Biochemist: The target is a DUF6631 family protein from Enterobacteriaceae, possibly one domain of it: MMAEKNDDLTALISERDITINGESIVIHEYNFRDTLKYHREILCIVNKLTDVLMDKSEISTDEIKSIIADHYDIVVTLVAGSVNKSVEWVNGINGQDAVDLFDWWWVVNSPFFITAVKRQEIYRDIRRKKAADKKGQMPD
The binder is a nanobody of 113 residues, and this is its starting sequence: EVQLVESGGGVVQPGGSLRLSCVASRIHLALHNFAWYRQTPGNQRDWLATILWFGDKYYADSVKGRFTVSRDNAKNTVYLQMNSLRPEDTALYYCRDFTLGYWGQGTLVTVSS

A model of the two together, with the target as the first chain:
């Protein structure tokens, strides 16, 4: 049912009145133009997440925060694009407002990133299989 | 095939406590956002609590101060700690991965004398 898929998120946003740094903000899902505009940033985050997730069966919250910290400029660019604000506005967010901003940015955009990571995992598995088949067929 | 399996339900006296668990399979829990719901017969599922990936937690007014949502990403598990239970908390309790829209099958909690 349509109501079950996105109504909880919409209701939660409405009840919470998402305010960041004293402003009411709207966080937008990336559209096609955004995916082209931020292609390099998206690819970097997708590849880094895929690297970590294929190396480990589980990943902690601290590891997620470390990925954000290691790629801060890229993540801030992506967040700024999603909220239609400058990088400077995002960099000016502190404390609980920053946690709220990053959490809700992920709520809105994580289906996109999770799907992209899944595709990348499949791609890497296919390439690994091809490399193994070539190795097994090579003359000695 | 993603699966969410709730456990920890049972019969408890008013004022008692229970801890529900939701074990996820075939997903990286750390990337996902989760919520707890409950349902009584003939009614829609009621939202109770949400835990977001970076740390935010939200609660319905009816359970605020009594219920606590948490997660252990290493165990791929989301928890609902329920304290000060009341007869009106009797319901089938569900976890939901609302990042991808999956539901668990539910675990029954009965609060009665």
């Amino acid at each position: 049912m349509m109501a079950e898929k996105n109504d909880d998120l919409t209701a939660l946003i409405s009840e919470r009145d998402i305010t960041i740094n004293g402003e009411s903000i709207v966080i937008h899902e990336y559209n096609f133009r955004d995916t082209l505009k931020y292609h390099r940033e998206i690819l970097c985050i997708v590849n880094k997440l895929t690297d970590v997730l294929m190396d480990k069966s589980e990943i902690s919250t601290d590891e997620i925060k470390s990925i954000i910290a290691d790629h801060y400029d890229i993540v801030v660019t992506l967040v700024a694009g999603s909220v239609n604000k400058s990088v400077e506005w995002v960099n000016g967010i502190n404390g609980q407002d920053a946690v709220d901003l990053f959490d809700w940015w992920w709520v809105v955009n994580s289906p996109f990133f999770i799907t992209a990571v899944k595709r990348q995992e499949i791609y890497r598995d296919i390439r690994r299989k091809k490399a193994a088949d070539k190795k097994g067929q090579m003359p000695d | 095939e993603v699966q969410l399996v709730e456990s920890g339900g049972g019969v408890v006296q008013p004022g008692g406590s229970l801890r529900l668990s939701c074990v996820a399979s075939r997903i990286h829990l750390a990337l996902h956002n989760f919520a707890w719901y409950r349902q009584t017969p003939g009614n829609q599922r009621d939202w109770l609590a949400t835990i977001l990936w970076f740390g935010d937690k939200y609660y319905a007014d009816s359970v605020k101060g009594r219920f606590t949502v948490s997660r252990d990403n290493a165990k791929n598990t989301v928890y609902l700690q329920m304290n000060s239970l009341r007869p009106e908390d009797t319901a089938l309790y569900y976890c939901r991965d609302f990042t991808l829209g999956y539901w668990g099958q539910g675990t029954l909690v009965t609060v009665s004398s």
Residues are numbered sequentially along each chain. What does the site look like?

Structural biologist: It is mostly helical and largely greasy: L53, I64, I68, F102, W104, W106, V107 and I114 on the target, with charges at K65, D100, D103, K118 and E121. Loops at D7-L12 and E58-S60 border it. The nanobody covers it with all three CDRs and some framework. The structures are predicted, and each effect is read from a structure prediction model's interface score, with no experiment behind it.

Biochemist: Take A30->V in CDR1 with L100->E in CDR3, made on the starting design. Claim: this mutant and the parent bind about equally. True or false?

Structural biologist: False; the mutant is predicted to bind better, and becomes the parent. A30 packs against the target's I59, while V30 reaches both I59 and I64. L100 only grazes I114, whereas E100 forms a salt bridge with K118. Both changes look sensible, a larger nonpolar side chain and an opposite charge, but the pair can't be separated.

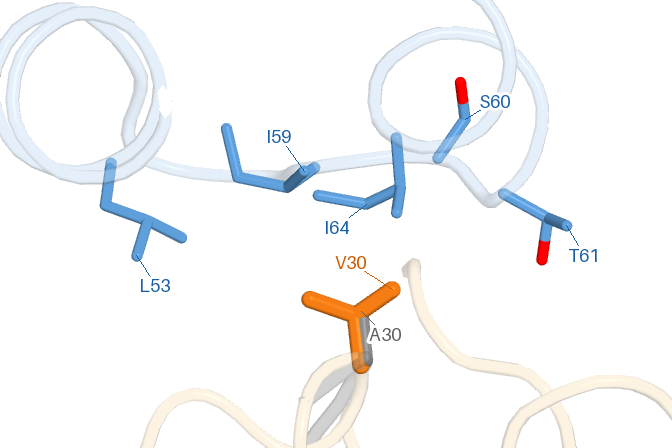
Close-up of A30->V, old side chain gray and new one orange, with target residues L53, I59, S60, T61 and I64 in blue. These views use one predicted model apiece and draw its polar contacts as dashes; the discussion ignores those that don't recur across predictions.

Biochemist: Next, D56->V in CDR2. What's the binding verdict?

Structural biologist: Unfavorable: weaker binding is predicted, so the parent stays. D56 sits near the target's acidic D100 and D103, yet it hydrogen-bonds to Q96, and its backbone bonds to D103. V56 only skims those two acids. The backbone bonds from W53 and G55 to D103 go too. A likely factor is that valine's nonpolar side chain can't replace the hydrogen bond to Q96.

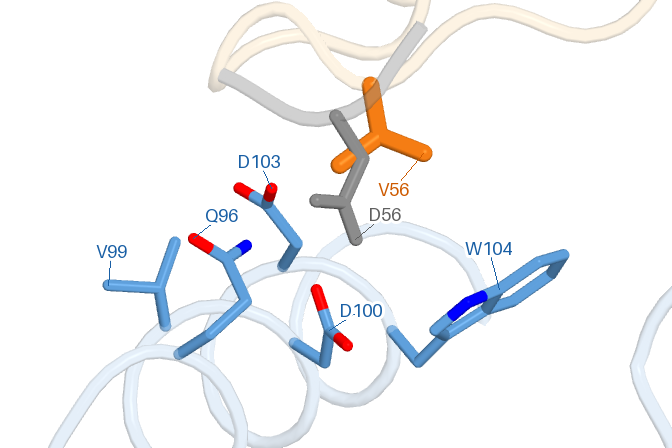
Close-up of D56->V with target residues Q96, V99, D100, D103 and W104.

Biochemist: A triple mutant: H28->G in CDR1, plus G55->R and D56->E in CDR2. Is binding gained or reduced?

Structural biologist: Reduced, and by a large margin in the prediction; the parent is kept. In the parent, H28 packs on L53 and hydrogen-bonds to E121, while G55 and D56 make backbone bonds to D103. The model can't place the mutant reliably, so there are no new contacts to read, and no one replacement can be blamed.

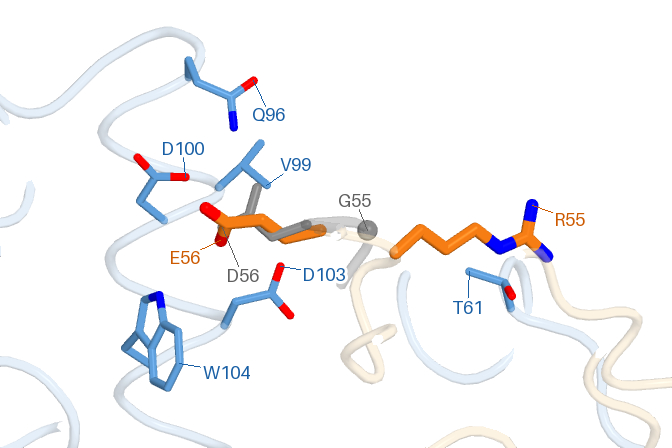
Close-up of D56->E and G55->R, the mutant laid onto the earlier design's pose, with target residues T61, Q96, V99, D100, D103 and W104.

Biochemist: T99->W in CDR3, alone. Any binding penalty?

Structural biologist: Yes, a predicted penalty, and the parent stands. T99 lies lightly against the target's S110, P111 and I114; W99 packs firmly on P111. The contacts don't explain the loss, since the bulkier side chain seems to hold P111 better.

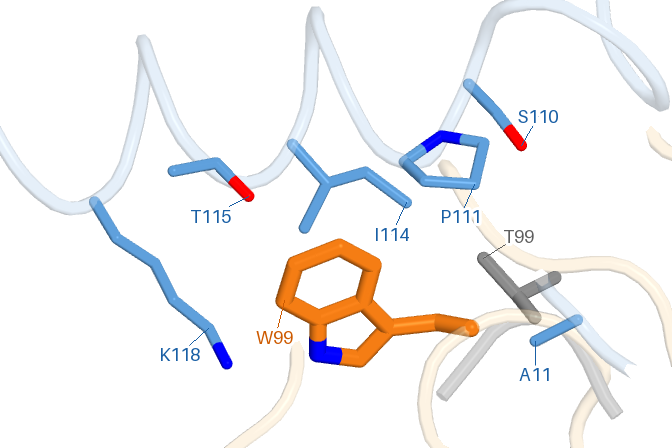
Close-up of T99->W with target residues A11, S110, P111, I114, T115 and K118.

Biochemist: Now V30->A together with D56->R. Claim: the mutant binds as well as the parent. True or false?

Structural biologist: False; it is predicted to bind worse, and isn't carried forward. A30 loses the firm packing V30 had on I59 and I64. R56 gains a salt bridge with D100, but the bond to Q96 and the backbone bond to D103 disappear. Nearby, F54 lets go of V99 and F102. Either replacement could be responsible.

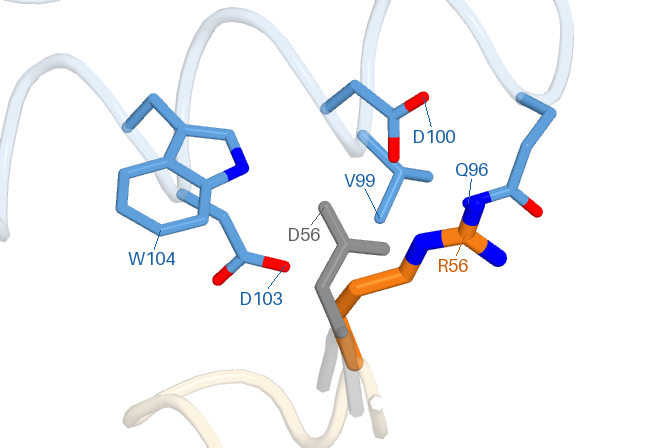
Close-up of D56->R with target residues Q96, V99, D100, D103 and W104.

Biochemist: L52->F in CDR2, by itself. What's the verdict?

Structural biologist: Favorable: stronger binding is predicted, and this is the new parent. F52 touches the same target residues as L52, namely D103, W104 and V107. Its neighbors resettle: W53 adds F102, and F54 adds I64 and a backbone bond to K65, while both give up backbone bonds to D103. Presumably the larger aromatic ring suits this mostly nonpolar patch.

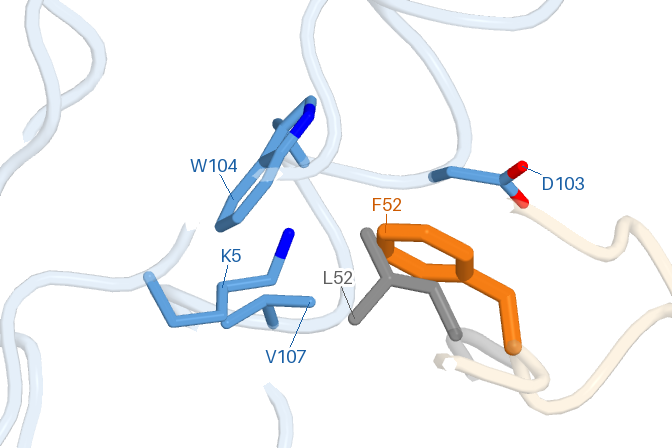
Close-up of L52->F with target residues K5, D103, W104 and V107.

Biochemist: Back to CDR3, with E100->F. Is binding gained or reduced?

Structural biologist: Gained, according to the prediction, and the mutant becomes the parent. By this stage E100 only brushes L12, I114 and K118. F100 packs on P111 and I114, and T99 now packs on P111 as well. R96 loses a bond to the backbone of T10. The likely reason is that a nonpolar aromatic side chain matches P111 and I114 better than a charged one.

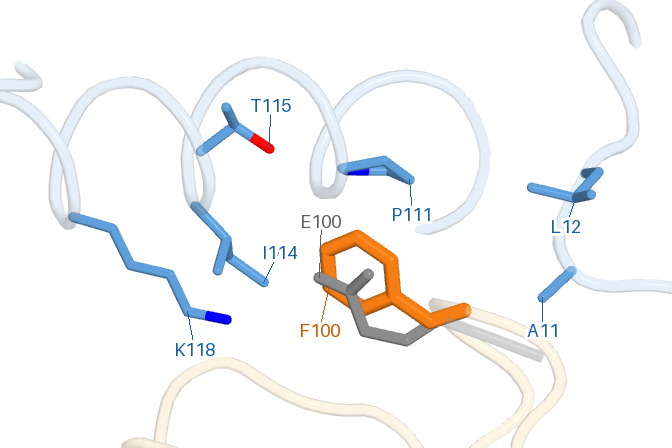
Close-up of E100->F with target residues A11, L12, P111, I114, T115 and K118.

Biochemist: Three at once: H32->Y and N33->P in CDR1, W53->M in CDR2. Any penalty?

Structural biologist: None; a bonus is predicted, and all three are carried forward. Y32 keeps the packing of H32 on I114. P33 holds V107, as N33 did, and adds W106. M53 keeps I64 and W106 but leaves I68 and F102. Swapping a polar N33 for a nonpolar proline may help beside W106, though the three effects are not separated.

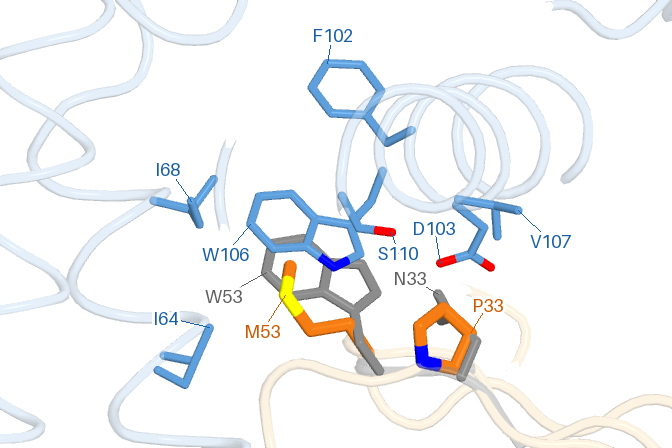
Close-up of W53->M and N33->P with target residues I64, I68, F102, D103, W106, V107 and S110.

Biochemist: H28->E with F52->R. Claim: no real difference from the parent. True or false?

Structural biologist: False; the mutant is predicted to bind far worse, so the parent remains. E28 still packs on L53 but loses both the packing and the hydrogen bond H28 had with E121. R52 keeps D103 and W104 and drops V107. The whole pose shifts. Like charges at E28 and E121 are a plausible problem, but R52 may contribute as much.

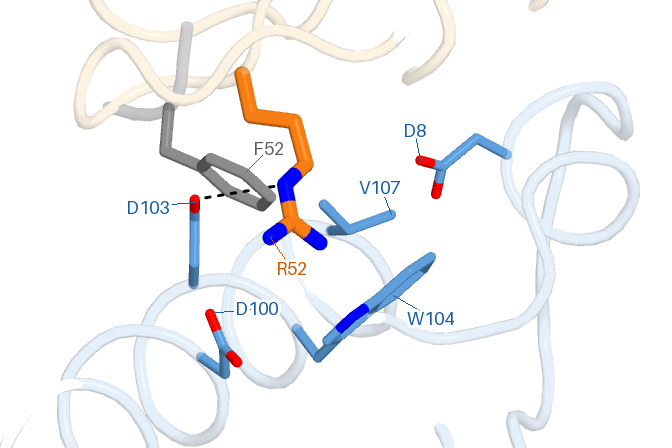
Close-up of F52->R with target residues D8, D100, D103, W104 and V107.

Biochemist: F52->L and Y58->L in CDR2, with F100->W in CDR3. The verdict?

Structural biologist: Unfavorable: weaker binding is predicted, and the parent stays. L52 retains the contacts of F52. Y58 hydrogen-bonds to Q96 and D100, which leucine's side chain can't do; L58 packs on W104 instead. W100 keeps P111 but loses L12 and I114. The pose shifts too, so the loss can't be pinned on one position.

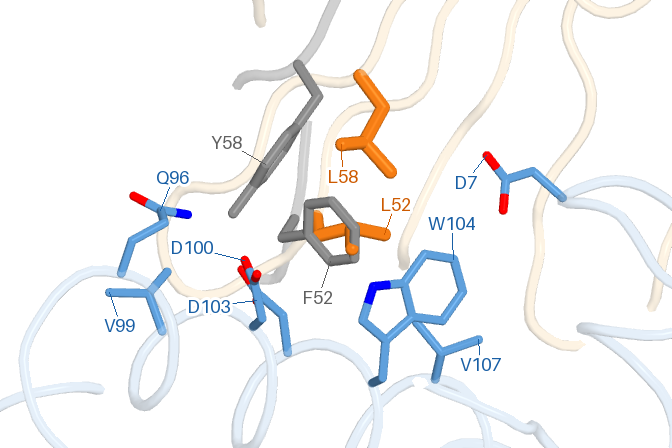
Close-up of F52->L and Y58->L with target residues D7, Q96, V99, D100, D103, W104 and V107.

Biochemist: D56->R alone, on the current parent. Is binding gained or reduced?

Structural biologist: Reduced, as predicted, so D56 is retained. D56 packs on V99 and D103 despite sharing D103's negative charge. R56 gains a salt bridge with D100 and a backbone bond to D103. But the pose moves: H28 loses its packing on E121, and Y58 trades its bond to Q96 for one to W104. The favorable charge pairing apparently doesn't repay those changes.

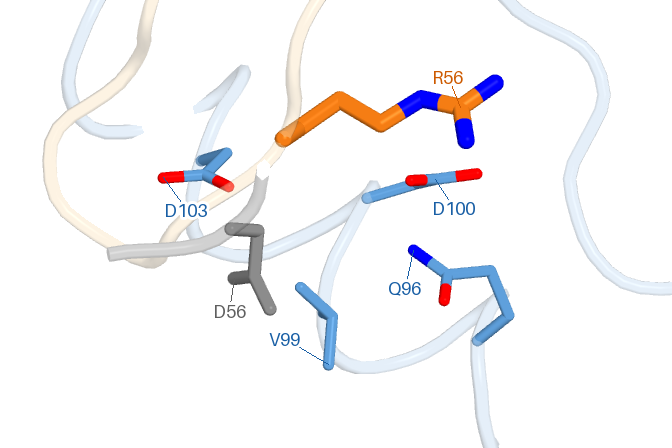
Close-up of D56->R with target residues Q96, V99, D100 and D103.

Biochemist: F54->L and Y58->D in CDR2, F98->L in CDR3. Any penalty?

Structural biologist: None; the model predicts a bonus, and this triple mutant is the new parent. L54 still packs on K65, I68 and F102 but gives up D103 and the backbone bond to K65. D58 has no lasting contact where Y58 bonded to Q96 and D100, and L98 only grazes V107. M53 regains F102. On balance contacts are lost, so they don't explain the gain.

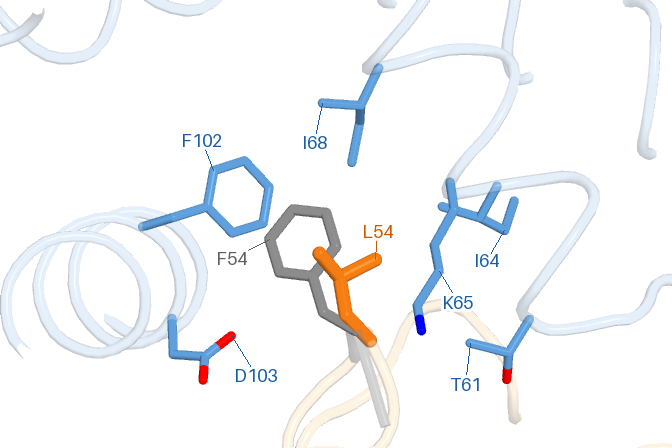
Close-up of F54->L with target residues T61, I64, K65, I68, F102 and D103.

Biochemist: L31->P in CDR1 with D58->G. Claim: it matches the parent. True or false?

Structural biologist: False; weaker binding is predicted, and the parent holds. P31 keeps L53, I114 and the backbone bond to W106, but loses the packing on W106. Position 58 touches nothing steadily before or after. H28 also lets go of E121. The lost W106 packing is a reasonable suspect, though the pair was tested only together.

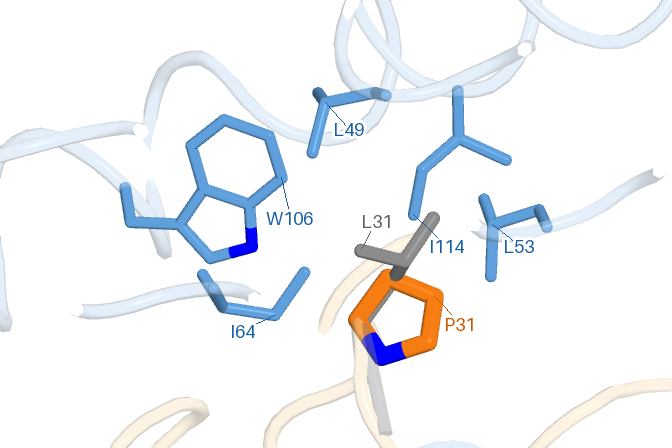
Close-up of L31->P with target residues L49, L53, I64, W106 and I114.

Biochemist: F52->L, D56->R and D58->F, all in CDR2. What's the verdict?

Structural biologist: Unfavorable: the predicted binding is weaker, and none is carried forward. L52 repeats the contacts of F52, R56 forms a salt bridge with D100, and F58 packs on W104. Meanwhile M53 and L54 both come off F102, and P33 comes off W106. That lost greasy packing may outweigh the new contacts, but the replacements can't be told apart.

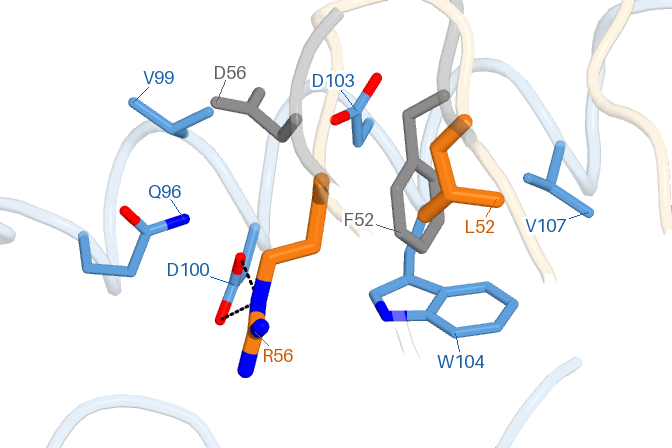
Close-up of F52->L and D56->R with target residues Q96, V99, D100, D103, W104 and V107.

Biochemist: F52->Y with L98->I and T99->L. Gained or reduced?

Structural biologist: Reduced, and heavily, in the prediction; the parent stays. Y52 holds only V107, losing D103 and W104. L99 can't make the hydrogen bond T99 has with S110, and it swaps I114 for V107. I98 merely skims A11 and L12. The pose shifts and P33 loses both W106 and V107, so the blame is shared.

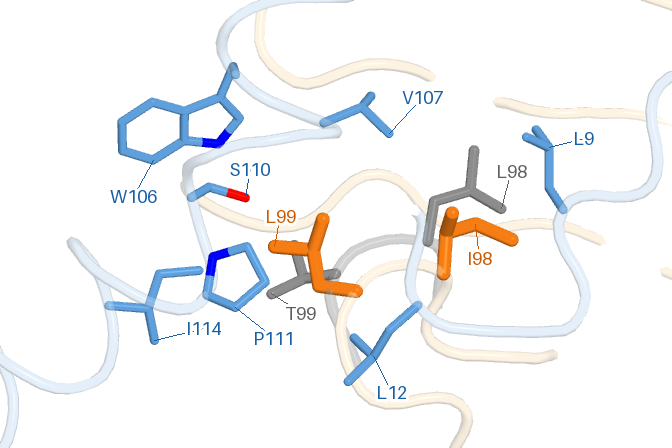
Close-up of T99->L and L98->I with target residues L9, L12, W106, V107, S110, P111 and I114.

Biochemist: D56->R once more, alone on this parent. Any penalty?

Structural biologist: None, and no bonus either: predicted binding is about unchanged, and D56 stays in the parent. R56 keeps V99 and forms salt bridges with D100 and D103. Opposite charges look better on paper, yet the prediction shows no net benefit.

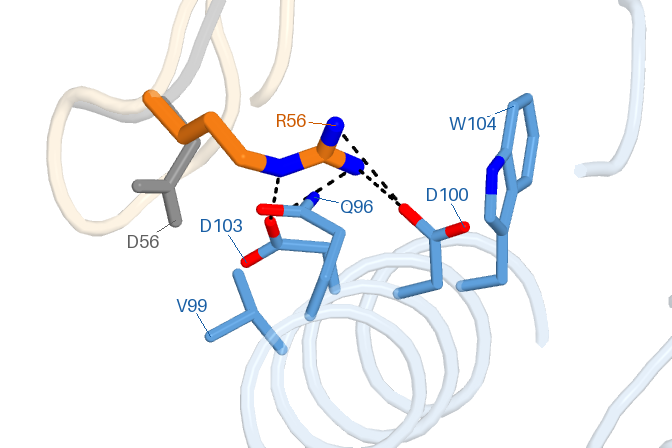
Close-up of D56->R with target residues Q96, V99, D100, D103 and W104.

Biochemist: So which design finishes as the best?

Structural biologist: The one carrying F54->L, Y58->D and F98->L on top of the earlier accepted changes. It is predicted to bind far better than the start, with a confident modelled interface: EVQLVESGGGVVQPGGSLRLSCVASRIHLVLYPFAWYRQTPGNQRDWLATIFMLGDKDYADSVKGRFTVSRDNAKNTVYLQMNSLRPEDTALYYCRDLTFGYWGQGTLVTVSS

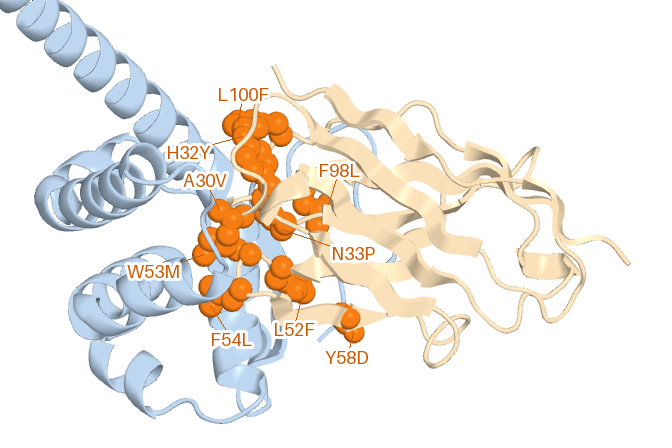
The whole final complex, target pale blue and binder pale orange, with side chains that differ from the start as orange spheres.

Biochemist: What does this target want from a binder, then?

Structural biologist: The predictions favor a nonpolar CDR2 center. Position 52 wants phenylalanine, facing D103, W104 and V107: it beat leucine on its own, while arginine and tyrosine there appeared only in mutants that fared far worse. M53 and L54 cover I64, K65, I68, F102 and W106.

In CDR1, keep H28 near L53 and E121, a nonpolar V30 on I59 and I64, and L31 on L53, W106 and I114; the evidence for these comes from combined changes. Y32 and P33 came in together, so their separate worth is unknown.

In CDR3, position 100 favors phenylalanine over glutamate, against P111 and I114. T99 is best left small and polar beside S110: tryptophan alone weakened predicted binding, and leucine did badly in company. R96 adds bonds to the backbone of D8 and A11.

At position 56, avoid valine, and don't count on arginine: alone, it was worse on one parent and neutral on another, despite the acidic neighbors. The broader caution is to avoid trading packing on the greasy helices for a single new charge pair, and to remember that some predicted gains and losses here have no visible cause in the contacts.